# Side-chain swaps in a minibinder against a phage tail tube protein

The target is a phage tail tube protein from the FCB group, possibly a single domain of it.

Target sequence: MADFDDVGGVFELKVNGVLYNLKGQPTIELGGPTREPVLGPDGRLHGYKVVGNNPGKISGTITDTNSLDLVELQQLKDATVTVQKPNGKTVVLDHACFSIVASESGEEGEVSFEFQGPPAKEQK

Starting binder: SLRRLRKLSKKDFERLYRAVRKPARRLGVSEIDARNLVMILYLENRKMARRGETEDAFDRAIQEMIARFKDPKLKRIFKLAYRVHKRRYMN

All structures and binding outcomes here are computed predictions, with no affinity measurements behind them.

## 1. N36R/L37M/K47Y/R68Q

Binder N36 hydrogen-bonded to target Q74 and the backbone of F98 and I100. L37 lay against target Q74, K47 against E108, and R68 against L68 and Q75.

Predicted affinity decreased sharply, so the starting binder remained the parent. No reliable complex emerged. Arginine may be too long to reproduce asparagine's close hydrogen bonds, though any of the swaps could have contributed.

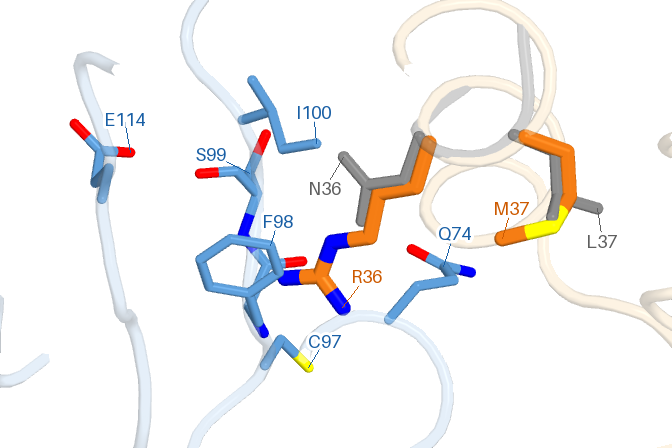
N36R/L37M overlaid on the parent's pose near target Q74, F98 and I100, with old side chains gray, new ones orange and target residues blue. Each close-up shows one of several predicted models, with close polar atoms joined by dashes; a bond that most other predictions lack is treated as absent in the text.

## 2. D33Q/M39N/M65I/R68H

Binder D33 bonded to target Q74 and formed a salt bridge with K77. M39 covered target I100 and A102, M65 touched S67, L68 and V71, and R68 met L68 and Q75.

Predicted binding was essentially unchanged, and the parent was kept. Each swapped position lost contacts, including the salt bridge. Binder D71 picked up target K77 and binder K10 reached E104, perhaps compensating.

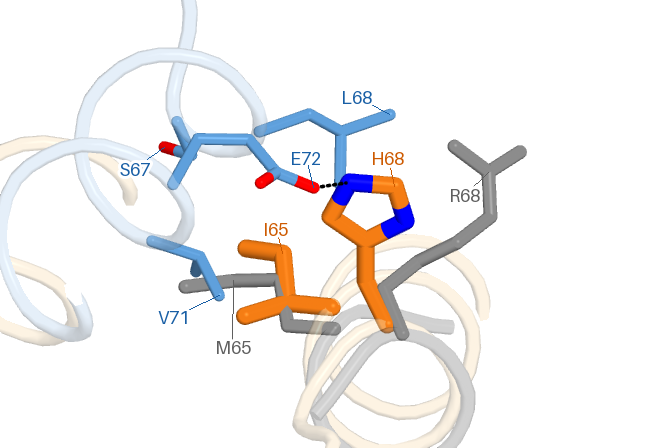
R68H and M65I beside target S67, L68, V71 and E72.

## 3. D33Q/E44Y

Binder D33 paired with target Q74 and K77, while E44 hydrogen-bonded to target S67.

This pair was expected to reduce affinity and was dropped. Y44 still bonded to target S67, but Q33 lost the salt bridge and binder I40 lost target V71. Unlike in mutant 2, binder D71 did not take over the charge pair, which may have mattered.

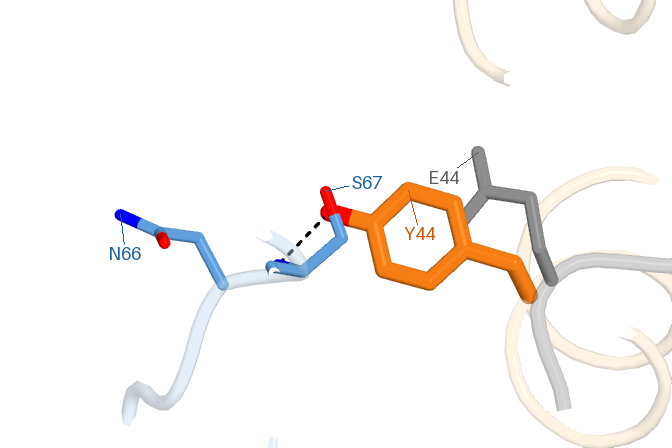
E44Y next to target N66 and S67.

## 4. K10R/M39E/I40L/L43K

Binder M39 rested on target I100 and A102, and I40 on L70, V71 and Q74. L43 grazed target L70 and S103, while K10 had no stable partner.

Predicted binding was much weaker, with no dependable pose, and the parent stayed. Placing two charges beside a hydrophobic patch plausibly cost more in lost hydration than it returned.

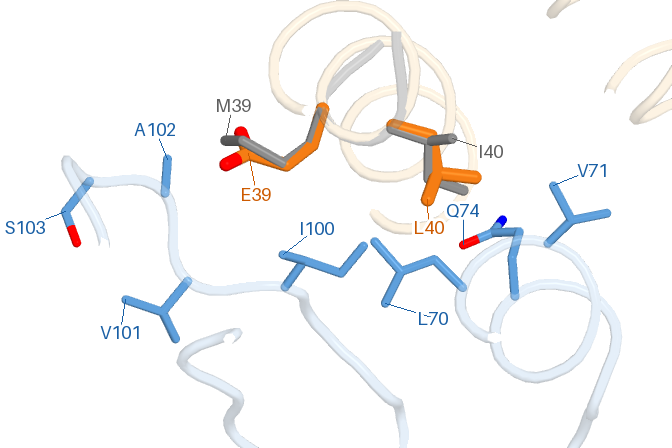
I40L and M39E overlaid on the parent's pose near target L70, V71, I100 and A102.

## 5. D33E/K70R

Binder D33 engaged target Q74 and K77, and K70 made a backbone hydrogen bond with target Q75.

Predicted affinity increased, making this mutant the parent. E33 kept the K77 salt bridge and the backbone bond with Q74. R70 added a salt bridge to target E72, and binder D71 gained one to K77. Better charge pairing around the target helix is a likely explanation, although neither swap was tested alone.

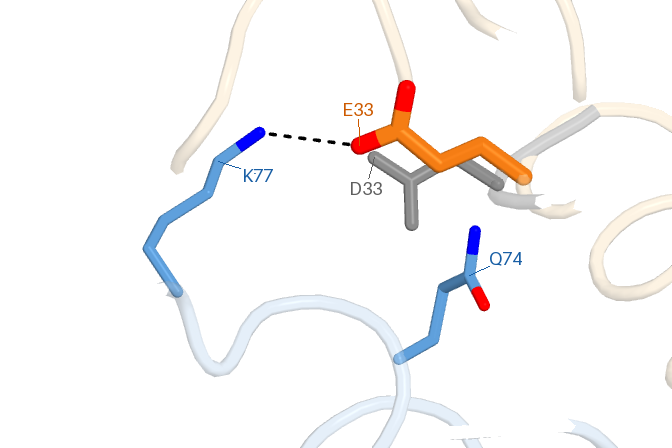
D33E with target Q74 and K77.

## 6. I40V/R50F/E64D/D71E

Binder I40 sat among target L70, V71, Q74 and I100. E64 touched target L68, D71 bonded to Q75 and K77, and R50 had no lasting contact.

These swaps were expected to hurt badly and were discarded. V40 reached only target L70, D64 hardly met L68, and E71 kept its salt bridge but lost Q75. Valine, one carbon shorter than isoleucine, probably underfilled the hydrophobic patch.

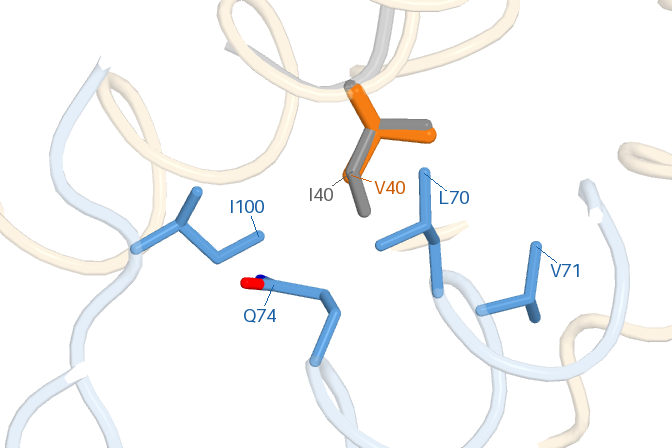
I40V facing target L70, V71, Q74 and I100.

## 7. R50N/D71T

Binder R50 had no regular partner, whereas D71 made a backbone bond with target Q75 and a salt bridge with K77.

The mutant had weaker predicted binding and was set aside. N50 stayed out of contact, and neutral T71 held only Q75. Binder N36, L37 and M39 also lost contacts. The missing charge pair is the simplest suspect.

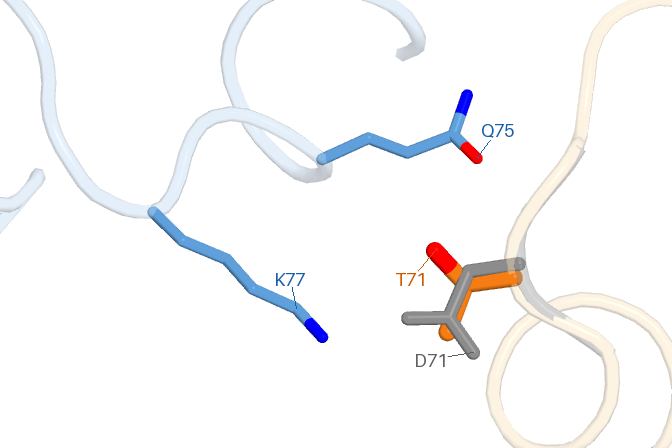
D71T near target Q75 and K77.

## 8. R18N/V29L

Neither binder R18, in the first helix, nor V29, in the following loop, touched the target consistently.

The pair was expected to enhance affinity and became the parent. L29 just brushed target K77, N18 made no steady contact, and binder K10 gained a salt bridge to target E104. The effect may have been indirect, since the swapped residues' own contacts explain little.

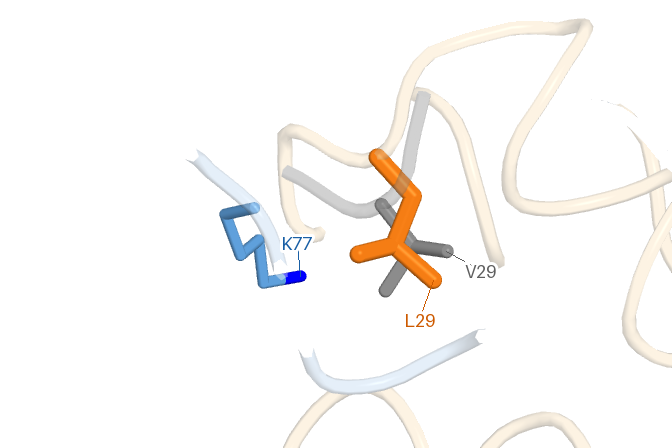
V29L alongside target K77.

## 9. M65I/L74Y

Binder M65 lay against target S67 and V71, and binder L74 against target Q75.

Predicted affinity fell, leaving the parent in place. I65 retained only S67, while Y74 spanned target Q74 and Q75. Binder I32 and R35 gained contacts around target V101, but N36 lost its bonds to Q74 and F98, and K10 lost its salt bridge. Those polar losses may have outweighed the added packing.

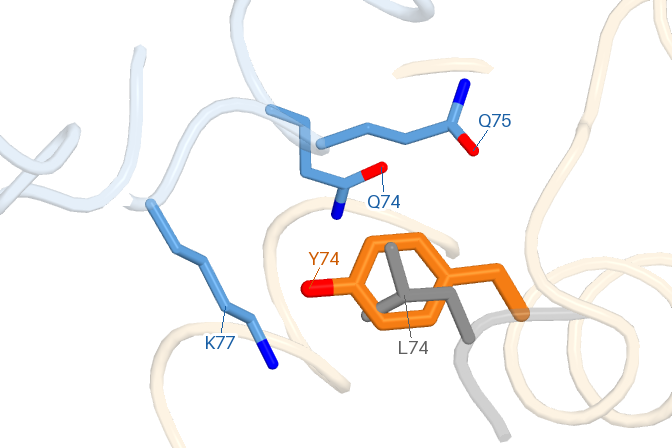
L74Y near target Q74, Q75 and K77.

## 10. I40L/R68M

Binder I40 contacted target L70, V71, Q74 and I100. Binder R68 leaned on target L68 and made a backbone bond with Q75.

The swaps were expected to hurt and were not kept. L40 touched the same four residues, while M68 traded target L68 for E72. Leucine's different branching or the lost L68 contact could be responsible, but the contacts do not settle it.

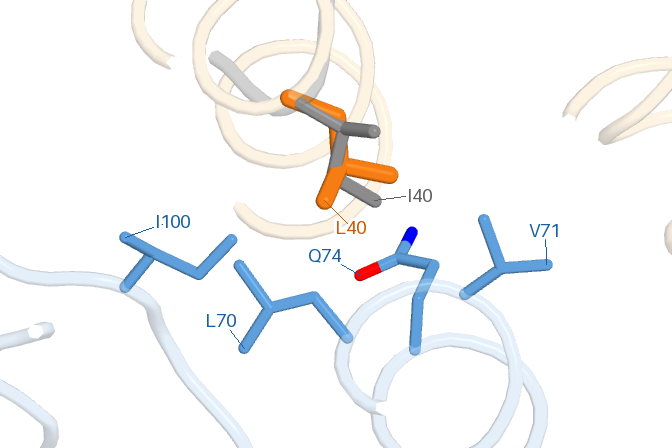
I40L among target L70, V71, Q74 and I100.

## 11. N36D/E44H/R70K/L74Y

Binder N36 bonded to target Q74, F98 and I100, E44 to S67, and R70 to E72 and Q75. Binder L74 touched target Q75.

Predicted affinity dropped steeply, and the parent stood. The pose shifted: D36 kept only its I100 backbone bond, H44 lost S67, and K70 lost E72, although Y74 bonded to target K77. Aspartate lacks asparagine's hydrogen-donating amide, which probably helped unravel the network.

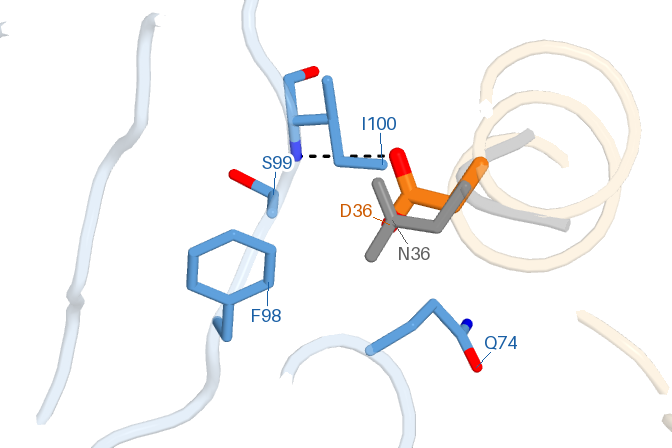
N36D with target Q74, F98, S99 and I100.

## 12. E33D/L43H/E44D/K47Y

Binder E33 engaged target Q74 and K77, and L43 skimmed L70 and I100. E44 bonded to target S67, and K47 lay against E108.

Far weaker binding was predicted, so nothing carried forward. Without a trustworthy pose the cause is uncertain. Shortening two acids and removing a positive charge beside target E108 could all have contributed.

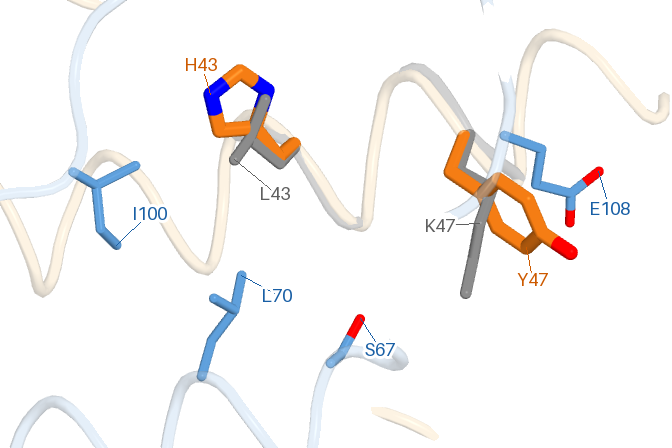
K47Y and L43H overlaid on the parent's pose near target S67, L70, I100 and E108.

## 13. K10I/E44S/R50F/L74S

Binder K10 formed a salt bridge with target E104, E44 bonded to S67, R50 grazed G106, and L74 touched Q75.

Predicted affinity decreased, and the parent was retained. I10 still touched target E104 but could not pair with its charge. S44 kept its bond, F50 had no steady partner, and S74 scarcely reached target Q74. Binder D71 also lost K77, so weaker charge pairing is one plausible cause.

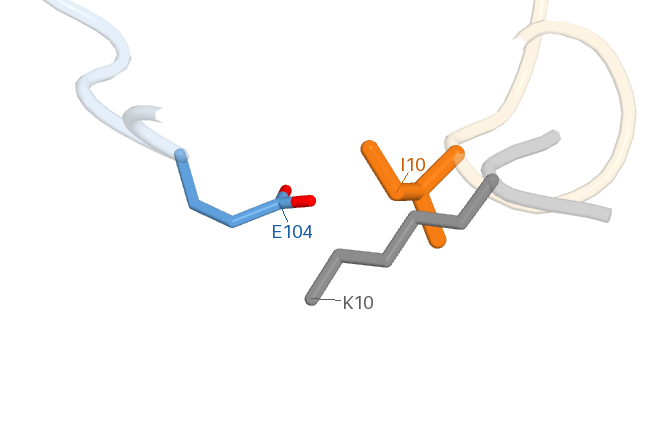
K10I beside target E104.

## 14. E33D/L37F/I40A/K47V

Binder E33, L37 and I40 all met target Q74, with E33 also reaching K77 and I40 covering L70, V71 and I100. K47 touched target E108.

This set was expected to reduce affinity greatly and was dropped. It gave no credible complex. Alanine would leave even more empty space at position 40 than valine, while phenylalanine might crowd target Q74.

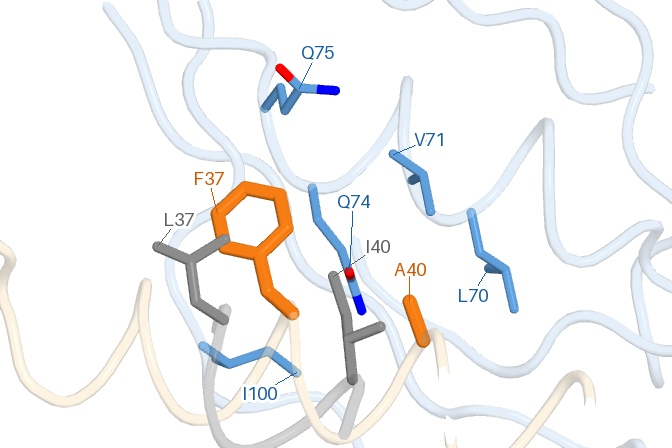
I40A and L37F near target L70, V71, Q74, Q75 and I100.

## 15. M65I/R68H/L74Y/L80A

Binder M65 touched target S67 and V71, R68 met L68 and Q75, and L74 rested on Q75. L80 had no steady target contact.

Predicted binding was stronger, and this mutant became the parent. Y74 spread across target Q74, Q75 and K77, H68 preserved arginine's contacts, and I65 kept only S67. Since M65I/L74Y alone was expected to hurt in mutant 9, R68H, L80A or both apparently made the difference. They may have let the tyrosine settle without disturbing binder N36, which kept its bonds this time.

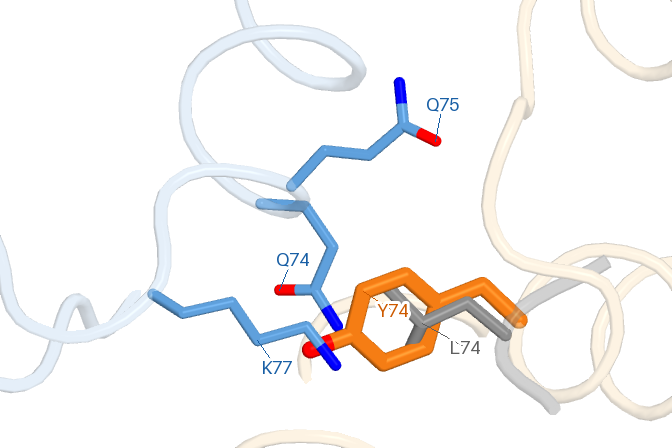
L74Y with target Q74, Q75 and K77.

## 16. R70E/Y74Q

Binder R70 paired with target E72 and contacted Q75. Binder Y74 covered target Q74, Q75 and K77.

Predicted affinity barely moved, so the parent stayed. E70 lost the salt bridge, but binder H68 bonded to target E72 instead, and the new glutamine hydrogen-bonded to target Q74. These gains may have balanced the losses.

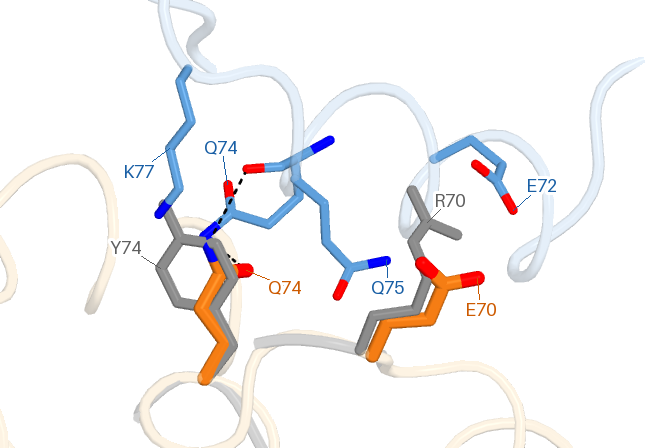
Y74Q and R70E near target E72, Q74, Q75 and K77.

## 17. N36F/I40Y

Binder N36 linked target Q74 to the backbone of F98 and I100, while I40 sat against L70, V71 and I100.

A large decrease in affinity was predicted, and the mutant was discarded. No convincing pose formed. Phenylalanine cannot make asparagine's side-chain hydrogen bonds, and two rings one helical turn apart probably overfilled the site.

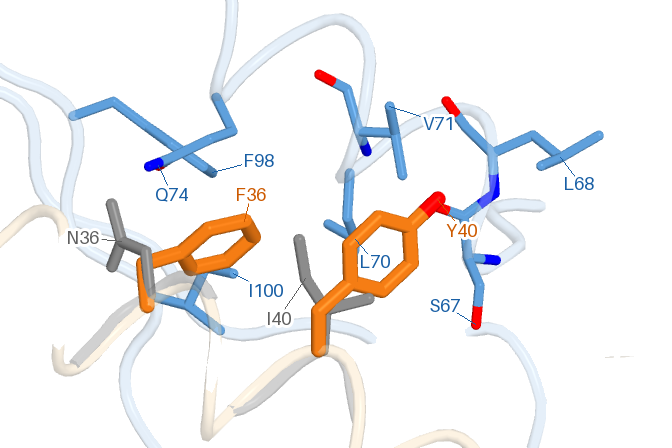
N36F and I40Y overlaid on the parent's pose near target L70, V71, Q74, F98 and I100.

## 18. I65W/H68I

Binder I65 touched target S67, and H68 lay on target L68 with a backbone bond to Q75.

Predicted binding was far weaker, and the parent was kept. The complex could not be placed reliably. Tryptophan may have been too bulky against the start of the target helix, though H68I could share the blame.

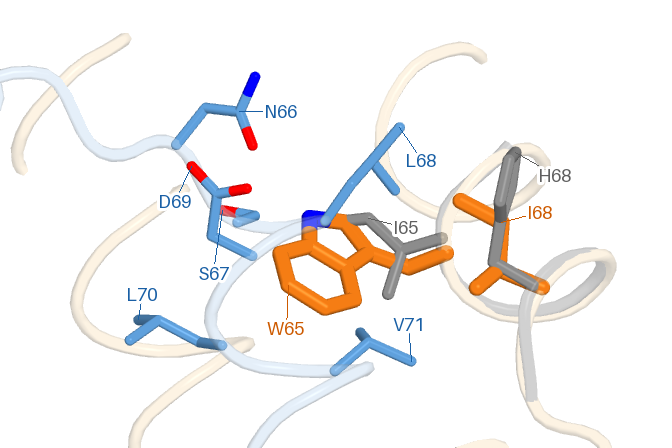
H68I and I65W overlaid on the parent's pose near target S67, L68 and V71.

## What this target wants from a binder

The best design was mutant 15, carrying R18N/V29L/D33E/M65I/R68H/K70R/L74Y/L80A. Its predicted binding was far stronger than the starting binder's, with a confidently modelled interface.

Final binder: SLRRLRKLSKKDFERLYNAVRKPARRLGLSEIEARNLVMILYLENRKMARRGETEDAFDRAIQEIIAHFRDPKYKRIFKAAYRVHKRRYMN

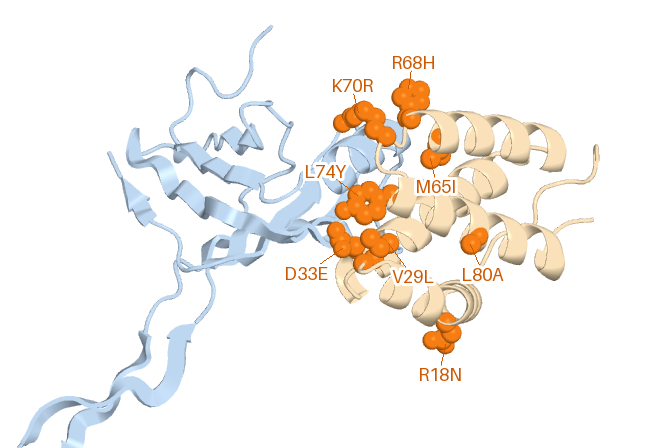
The final complex, with the target pale blue, the binder pale orange and side chains changed from the start as orange spheres.

The predictions favor keeping binder N36 and I40 at the center. Asparagine's small amide links target Q74 to the strand backbone at F98 and I100, while isoleucine fits against L70, V71 and I100. Every mutant altering either had weaker predicted binding, though always alongside other swaps. Binder I32, L37, M39 and F69 supply the surrounding hydrophobic contacts.

At the edges, the predictions favor complementary charges: binder K10 with target E104, K47 and R51 near E108, and D71 with K77. Binder E33 and E44 hydrogen-bond to target Q74 and S67. The pairing of binder R70 with target E72 appeared replaceable, and binder Y74 was part of a predicted gain only alongside H68 and A80.

The predictions argue against shrinking or enlarging binder position 40, putting charges at 39 and 43 beside the hydrophobic patch, removing the positive charge at 47, or adding large rings at 36 and 65.